# Designing a nanobody against the putative lipoprotein MIP_01412

The target was the putative lipoprotein MIP_01412 from Mycobacteriaceae.

Target sequence: MRNRTVAAGAVLTAALLGACTSHPPTHISSTASVTVNGHDRTFHIVKCGQVQWTRMIDIGSEFSGAKVVVDENAQPATTQSVRIRNVGGFSGMYSQGGDGNADMSMTGDKFTVSGTANGYQTDKPSEPAAATFKIVVTC

Starting nanobody, numbered sequentially rather than by an antibody scheme: QVQLQESGGGLVQPGGSLRLSCAASGSIDGESIVGWYRQAPGKQREPVAISPSDGITHYAEPVKGRFTISRDNAQNKVYLQMNSLKPEDTAVYYCWLFLWDTFDTSWGQGTQVTVSS

Predicted complex (target, then binder):
């Protein structure tokens, strides 16, 4: 396999030796928990990947779930964004530098991210809303 | 897999500007993350700018206020406008694209930027 340019596969591993295998391929784990305004939901489809210092975590599906981006270059690692889609009747997001917050911790391949996001309730999509959230996922 | 090709690098004096361009062989109009990394001689590759399709763009601290990432989804291009360039910006610059739908990442081949008098 030609992997140096596998931004996609194992590329980053290639050119360099370490080009990189701490990546992905996509890891499908057994569960993730997403809690929004106290409404807890367990998801059984989780994809985890990494591009150099950026970790991408995709929980659930296009209909309901969460997407998390982590900056692992920061010390300590920080949450760059959280996108919540239809969990607890809420859809919204947090981006670093914007309104809200997303504190994160990681132990090995377990990520816990909690904070506040801004968006809307599913049944009132034109009315701004905020929510608290907690995401626990093992990659 | 989407292929990426950078252009626009070159030699420029301190204080000058360059605009890097990154052409994608496929659509970038879905949920995606586009970004630029750079690698200076003898150093590890480091992030420069990261722009999610549905979020706030993040810049590395040394380039805030001087660099601007943008995209043209209709033409499948990503840009990096670099102003007020400094010798420490000298590096090979790589664009990259992550597509949530396929969970795939693509890298460009890199373009050299040299800032020197």
């Amino acid at each position: 396999m030609r992997n140096r340019t596998v931004a996609a596969g194992a590329v980053l591993t290639a050119a360099l030796l370490g080009a990189c295998t701490s990546h992905p391929p996509t890891h499908i784990s057994s569960t993730a928990s997403v809690t929004v305004n106290g409404h807890d939901r367990t998801f059984h489809i989780v994809k985890c990947g990494q591009v150099q210092w950026t970790r991408m975590i995709d929980i659930g599906s296009e209909f309901s779930g969460a997407k998390v981006v982590v900056d692992e270059n920061a010390q300590p690692a920080t949450t760059q964004s959280v996108r919540i889609r239809n969990v607890g009747g809420f859809s919204g997001m947090y981006s670093q530098g914007g309104d809200g917050n997303a504190d994160m911790s990681m132990t090995g391949d377990k990520f816990t991210v909690s904070g506040t996001a801004n968006g809307y309730q599913t049944d009132k999509p034109s009315e701004p809303a905020a929510a608290t959230f907690k995401i626990v996922v093992t990659c | 897999q989407v292929q990426l090709q950078e252009s626009g690098g070159g030699l420029v004096q301190p204080g000058g500007s360059l605009r890097l361009s990154c052409a994608a062989s496929g659509s970038i109009d879905g949920e995606s993350i586009v970004g630029w990394y750079r690698q200076a001689p003898g150093k590890q590759r480091e992030p420069v700018a990261i722009s999610p399709s549905d979020g706030i763009t993040h810049y590395a601290e040394p380039v805030k206020g001087r660099f601007t990432i943008s995209r043209d989804n209709a033409q499948n291009k990503v840009y990096l406008q670099m102003n007020s360039l400094k010798p420490e910006d000298t590096a090979v610059y790589y664009c990259w694209l992550f597509l949530w739908d396929t969970f795939d990442t693509s890298w460009g081949q890199g373009t050299q930027v040299t800032v020197s008098s």

All structures and binding effects described here were predicted by computation, and none was measured.

## The acidic residues of CDR1 and CDR2

The first candidate carried p.Asp54Thr in CDR2, where the aspartate had formed a salt bridge with the target's Arg83. Predicted binding was much weaker, and the starting sequence remained the working design. Thr54 hydrogen-bonded to that arginine and lay against both it and target Met93. These neutral contacts may have been a poor exchange for the only salt bridge to Arg83 in this design.

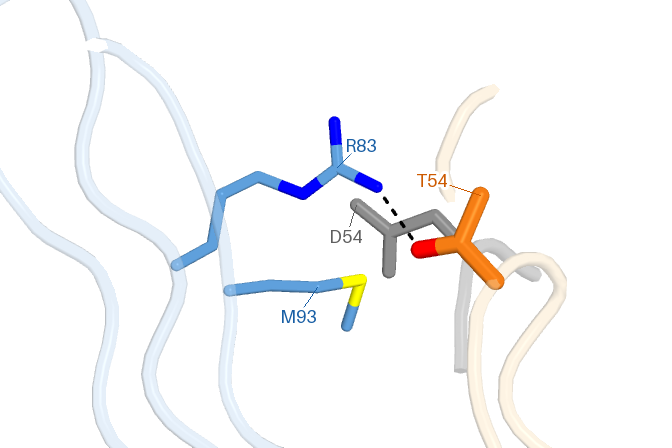
The p.Asp54Thr site, with the old side chain in gray, the new one in orange, and target Arg83 and Met93 in blue. In every panel, a dashed line is a polar contact in that particular model; only those that persist from model to model count as bonds in the text.

The next candidate combined p.Glu31Gln in CDR1 with p.Phe103Ile in CDR3. Glu31 had formed salt bridges with target Lys67 and Arg85, while Phe103 had covered target Lys47, Cys48, Gly49, Met56 and Asp58. A large predicted loss followed, and the pair was dropped. The nanobody could no longer be placed reliably, which could have reflected the missing charge, the missing ring or both.

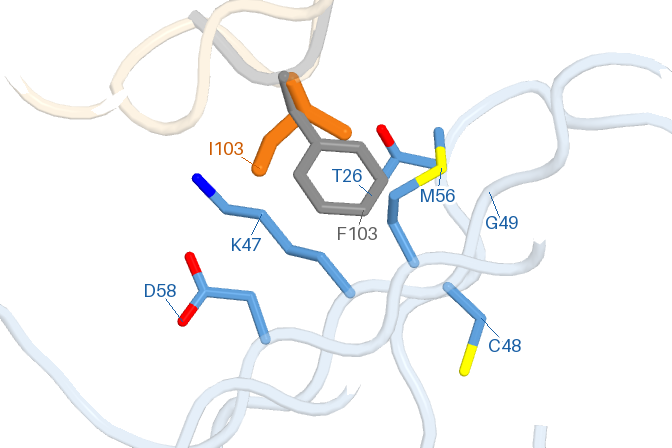
The p.Phe103Ile mutation, overlaid on the earlier pose beside target Lys47, Cys48, Gly49, Met56 and Asp58.

## The aromatic residues of CDR3

The mutation p.Trp100Tyr changed a CDR3 residue that had rested against target Met56, Ile57, Asp58, Lys67 and Val69. The modelled interface deteriorated sharply, so tryptophan stayed. No dependable binding geometry emerged. Tyrosine's single ring probably could not cover the strand surface spanned by the larger indole.

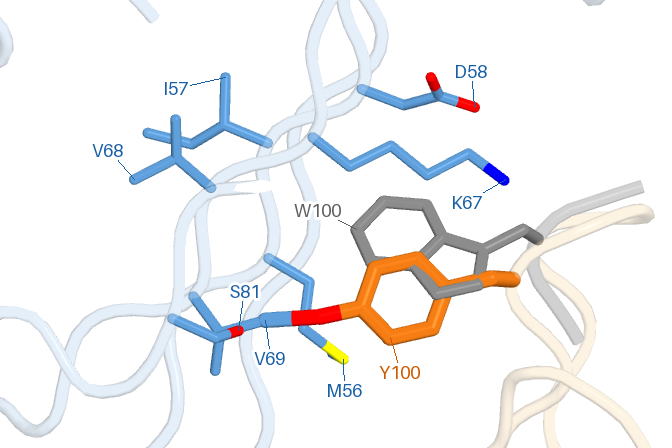
The p.Trp100Tyr site with target Met56, Ile57, Asp58, Lys67 and Val69.

With p.Phe103Ala, a methyl group replaced the side chain lying across target residues 47 to 49, Met56 and Asp58. This was expected to hurt greatly and was not kept. The arrangement of the complex became uncertain. Because glycine has no side chain, target Gly49 may have offered a flat resting place for a ring, one that alanine could not reach.

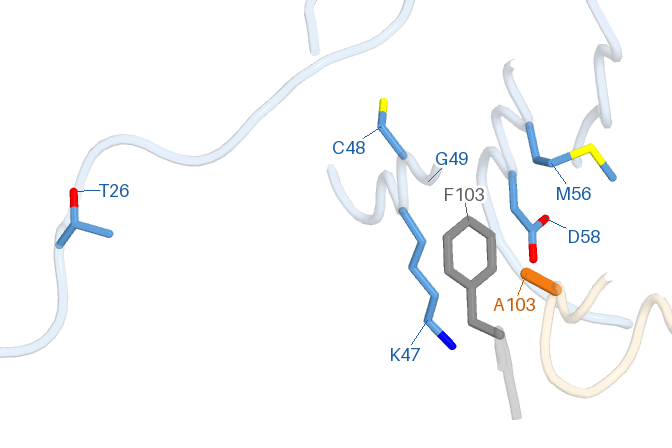
The p.Phe103Ala site with target Lys47, Cys48, Gly49, Met56 and Asp58.

## Hydrophobic and charged positions in CDR1 and CDR2

The mutations p.Ile33Lys in CDR1 and p.Ile50Val in CDR2 came together. Ile33 had only grazed target Met56 and Val69, and Ile50 had just reached target Gln80. The predicted effect was strongly negative, and both were discarded. There was no trustworthy structure to explain why. A charge beside two hydrophobic target residues was a plausible cause, but the valine's share could not be separated.

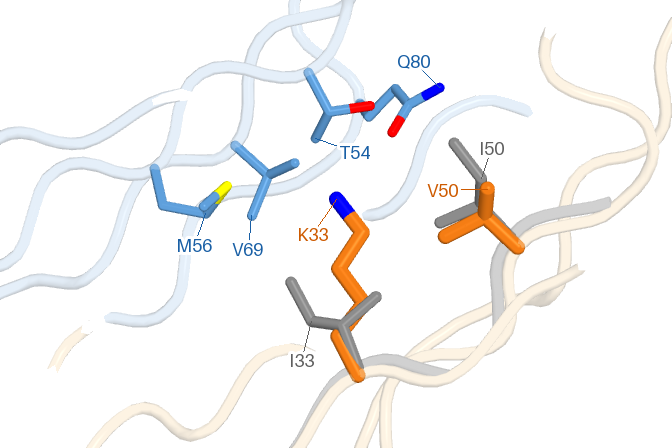
The p.Ile33Lys and p.Ile50Val mutations, overlaid on the earlier pose near target Thr54, Met56, Val69 and Gln80.

In p.Glu31Asp, the acid that had paired with target Lys67 and Arg85 was shortened by one methylene group. Predicted binding was stronger, and this candidate became the working design. Asp31 formed a salt bridge with target Arg83 instead. The charge was unchanged, so the benefit probably came from where the shorter side chain held it within this basic patch.

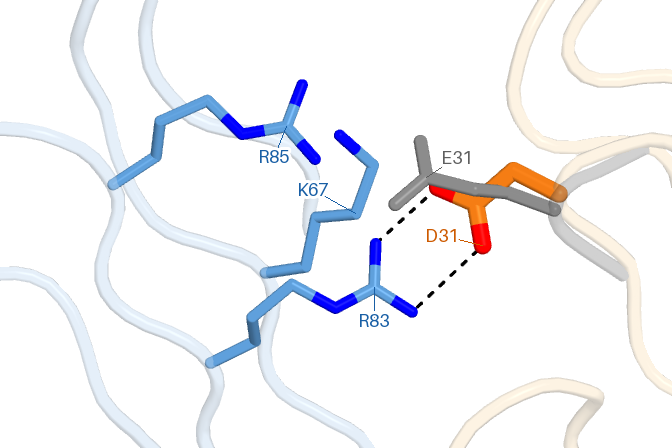
The p.Glu31Asp site with target Lys67, Arg83 and Arg85.

Two CDR2 mutations followed, p.Asp54Ile and p.His58Phe. Asp54 had paired with target Arg83, while His58 had touched target Gln80 and Gln96 and hydrogen-bonded to the Gln80 backbone. Predicted binding was essentially unchanged, and the working design stood. Ile54 lay against target Arg83 and Met93, whereas Phe58 only brushed Gln80. With the binder's Asp31 now engaging Arg83, a second acid may have been dispensable, although the two mutations could also have offset each other.

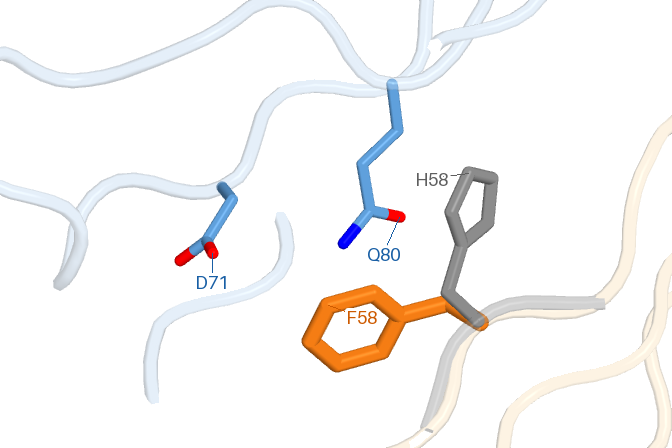
The p.His58Phe site with target Asp71 and Gln80, the old binder superimposed on the new pose.

The mutation p.Asp54Glu lengthened the CDR2 acid that had paired with target Arg83. It brought a large predicted loss and was rejected. With the binding geometry unresolved, contacts offered no explanation. Charge alone was evidently insufficient, and the longer side chain may have fitted poorly.

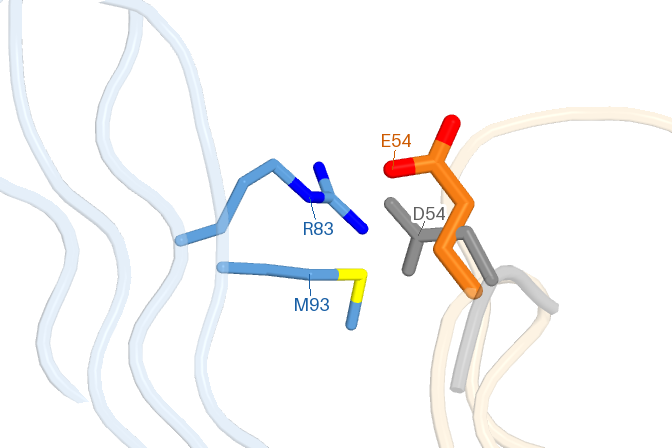
The p.Asp54Glu mutation, overlaid on the earlier pose beside target Arg83 and Met93.

## The surface around target Met56 and its flanking contacts

Another candidate joined p.His58Ser to p.Phe98Leu. His58 had contacted target Gln80 and Gln96, and Phe98 in CDR3 had leaned on target Met56. Together they were expected to hurt badly, and neither was retained. The nanobody had no well-defined position. Both side chains had shrunk, suggesting lost packing, but the cost could not be assigned to either alone.

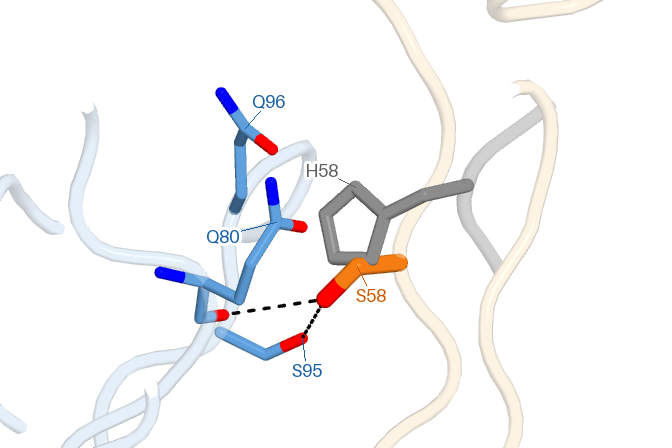
The p.His58Ser site with target Gln80, Ser95 and Gln96.

The mutations p.Trp100Met and p.Phe103Trp altered two rings that had shared target Met56 and Asp58, the first extending to Lys67 and Val69 and the second to residues 47 to 49. Predicted binding was far weaker, so the original rings stayed. In a shifted pose, Met100 kept only target Lys67, while Trp103 reached target Thr26 but left Gly49. Some contacts formed elsewhere, but the binder's Glu46, Ile56 and His58 lost their packing against target Trp53, Ser95 and Gln80, respectively. A larger ring at one site apparently could not make up for a ring removed from the other.

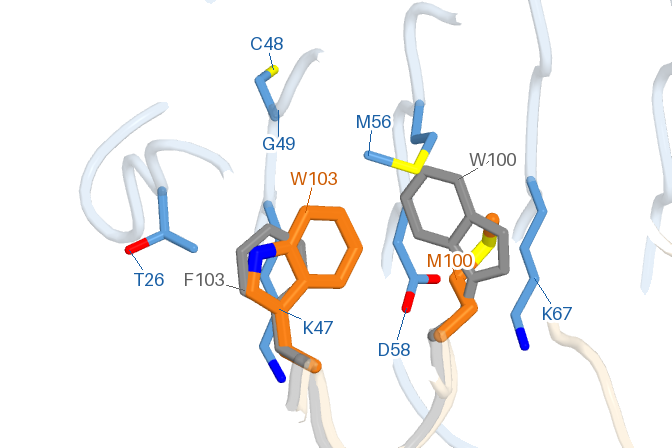
The p.Trp100Met and p.Phe103Trp sites with target Thr26, Lys47, Met56, Asp58 and Lys67, the old binder superimposed on the new pose.

The mutation p.Phe103Tyr added a hydroxyl to the ring covering target residues 47 to 49, Met56 and Asp58. The modelled interface deteriorated severely, and phenylalanine was retained. No reliable complex was obtained. The site perhaps lacked either room or a hydrogen-bonding partner for the added group.

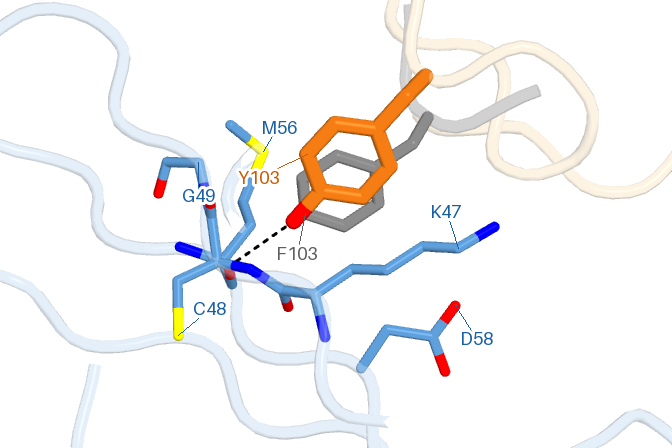
The p.Phe103Tyr site with target Lys47, Cys48, Gly49, Met56 and Asp58.

Next, p.Asp31Lys reversed the charge that had paired with target Arg83, and p.Ile56Val trimmed a CDR2 residue resting on target Ser95. The predicted effect was negative, and the pair was set aside. Val56 preserved its contact, but Lys31 sat near the positively charged target Arg85. Repulsion in place of a salt bridge was the likelier cause, though it was not tested alone.

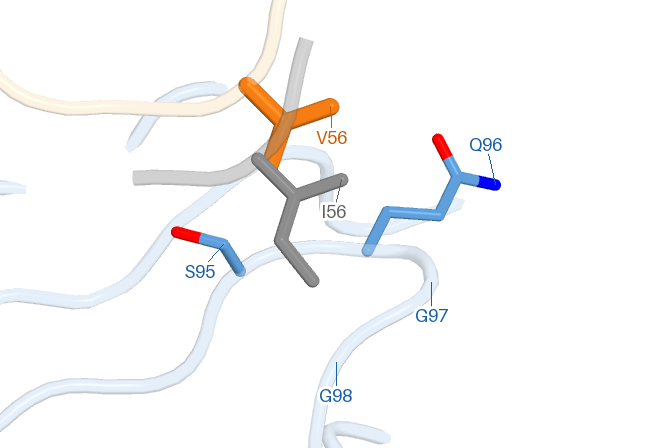
The p.Ile56Val site with target Ser95, Gln96, Gly97 and Gly98.

In CDR3, p.Phe103Asp was paired with p.Thr105Ser. Phe103 had occupied its patch around target Gly49, Met56 and Asp58, while Thr105 had lightly touched target Val51 and Met56. The result was a large predicted loss, and neither mutation was carried forward. The new contacts could not be established. Aspartate removed the ring and may have been repelled by target Asp58, while the serine's contribution remained unknown.

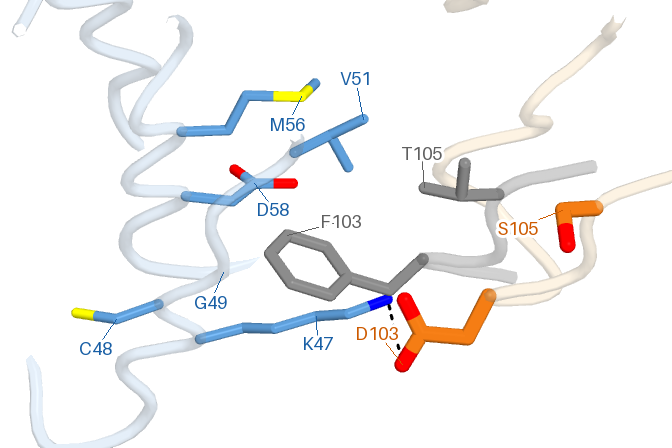
The p.Phe103Asp and p.Thr105Ser sites with target Lys47, Gly49, Val51, Met56 and Asp58.

## CDR2 and the target loop at Gln96

The mutations p.Ile50Thr and p.His58Arg changed two residues near target Gln80. Ile50 had scarcely reached it, whereas His58 had bonded to its backbone and packed against both it and target Gln96. The modelled interface improved, and both mutations entered the working design. Thr50 grazed target Trp53, and Arg58 lay along Gln96, hydrogen-bonding to its backbone and side chain, while the binder's Glu46 lost its packing against Trp53. Arginine's reach and hydrogen-bond donors may have suited this polar loop, but the threonine could also have contributed.

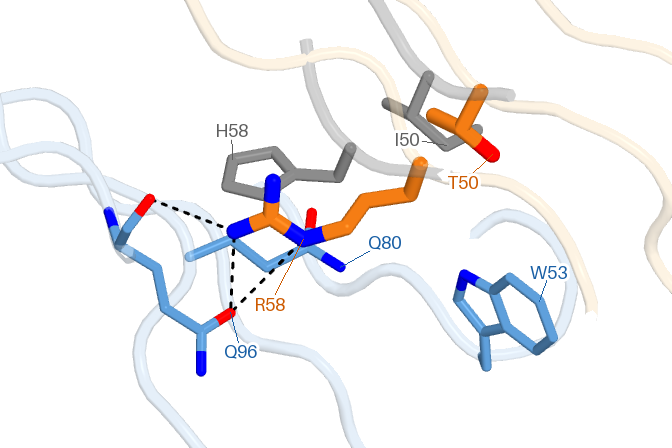
The p.His58Arg and p.Ile50Thr sites with target Trp53, Gln80 and Gln96.

A further candidate carried p.Asp54Gly and p.Ile56Thr. Asp54 had packed against target Arg83 and formed a salt bridge with it, and Ile56 had rested on target Ser95. The predicted effect was about neutral, so the working design was left as it was. Gly54 made only glancing contacts, while Thr56 hydrogen-bonded to the backbones of target Gln80 and Gln96 and packed against the latter. The binder's Ile33, Thr50 and Pro52 gained contacts with target Val69, Thr54 and Gln80, respectively. These additions may have balanced what was lost.

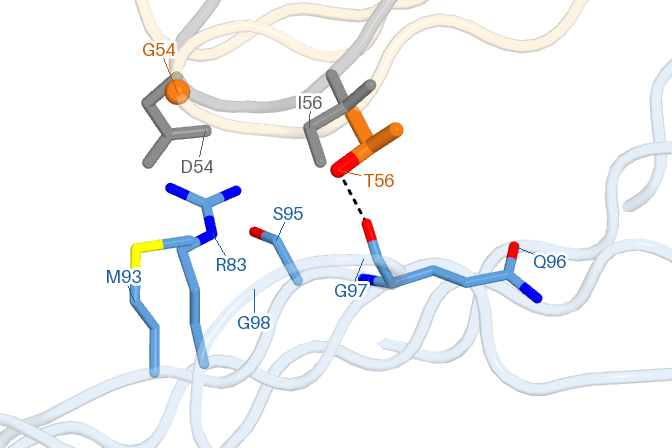
The p.Ile56Thr and p.Asp54Gly sites with target Arg83, Met93, Ser95 and Gln96.

The pair p.Asp54Ala and p.Arg58Gln removed two charges, the acid facing target Arg83 and the arginine bonded to target Gln96. This produced a predicted gain and became the working design. Ala54 only skimmed target Arg83 and Met93, while Gln58 kept the packing and backbone hydrogen bond with Gln96. The pose shifted, bringing the binder's Ile33 onto target Val69 and its framework residues Tyr37 and Arg45 onto target Trp53. The benefit may have come from this reseating, for which neither mutation could be credited alone.

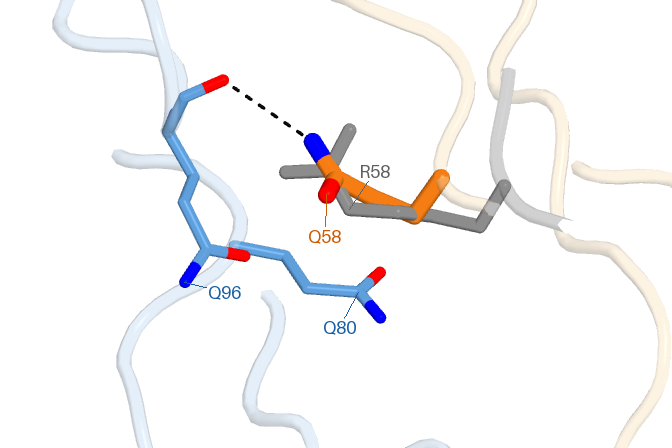
The p.Arg58Gln site with target Gln80 and Gln96.

## CDR3 and CDR1 against the target strands

The mutations p.Trp100Phe and p.Thr102Ser were made together in CDR3. Trp100 had spanned target residues 56 to 58, Lys67 and Val69, whereas Thr102 had no consistent partner. Predicted binding was weaker, and the candidate was dropped. Phe100 kept those contacts except Ile57, and Ser102 likewise found no lasting partner. The nanobody moved, gaining contacts that included a salt bridge from its Asp31 to target Lys67, but losing some framework packing against target Trp53 and Asn73. The smaller ring was the more likely cause.

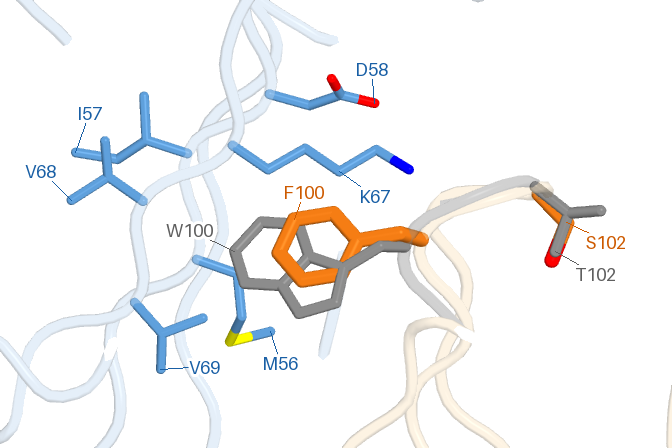
The p.Trp100Phe and p.Thr102Ser sites with target Met56, Ile57, Asp58, Lys67 and Val69, the old binder superimposed on the new pose.

The combination of p.Asp31Ile and p.Phe98Leu replaced the acid paired with target Arg83 and a ring lying on target Met56. Its predicted effect was strongly negative, and it was not adopted. No binding mode could be assigned with confidence. The lost salt bridge and the lost aromatic packing were both plausible causes.

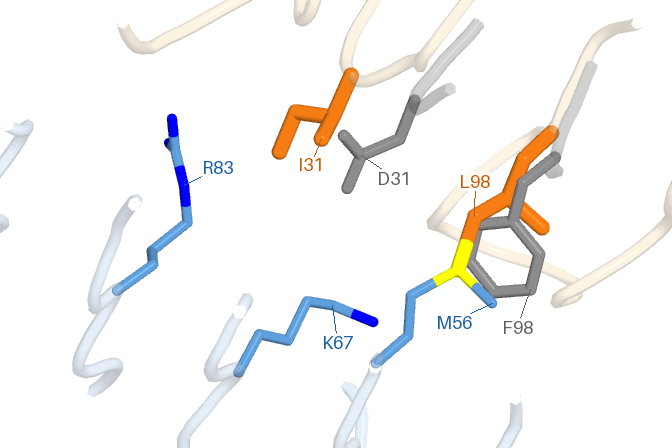
The p.Asp31Ile and p.Phe98Leu sites with target Met56, Lys67 and Arg83.

## The interface as a whole

The best design was the candidate that introduced p.Asp54Ala and p.Arg58Gln. It differed from the start by p.Glu31Asp, p.Ile50Thr, p.Asp54Ala and p.His58Gln. Its predicted binding was much stronger than that of the starting nanobody, and its interface was modelled with confidence.

Final sequence: QVQLQESGGGLVQPGGSLRLSCAASGSIDGDSIVGWYRQAPGKQREPVATSPSAGITQYAEPVKGRFTISRDNAQNKVYLQMNSLKPEDTAVYYCWLFLWDTFDTSWGQGTQVTVSS

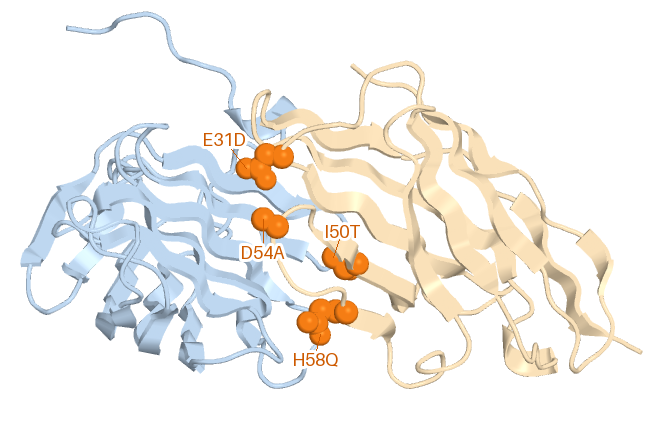
The final complex, with the target in pale blue, the binder in pale orange and the side chains that differ from the start as orange spheres.

The predictions favored an aromatic CDR3 core of Phe98, Trp100 and Phe103 around target Met56. Position 100 did best with the broad indole and position 103 with a plain phenyl ring, and even tyrosine brought a large predicted loss at either. The case for Phe98 was less direct, because leucine was only tried alongside other mutations. Around this core, the binder's Trp96 and Thr105 met target Val51, its Ile33 met Val69, and its framework residues Tyr37, Arg45 and Pro47 gathered on Trp53.

At the polar contacts, the predictions favored a short acid at binder position 31, facing target Arg83, and a hydrogen-bonding side chain such as glutamine or arginine at position 58, facing target Gln96. The binder's Ile56 rested on the same target loop. With Asp31 present, position 54 could do without its charge, at least in the paired mutations tried.

The changes to avoid, according to the predictions, were replacing the core rings and lengthening the acid at position 54. Paired mutations also argued, less firmly, against neutralizing or reversing the charge at position 31 and against lysine at position 33. Every predicted gain came from adjusting CDR1 or CDR2 while CDR3 stayed intact.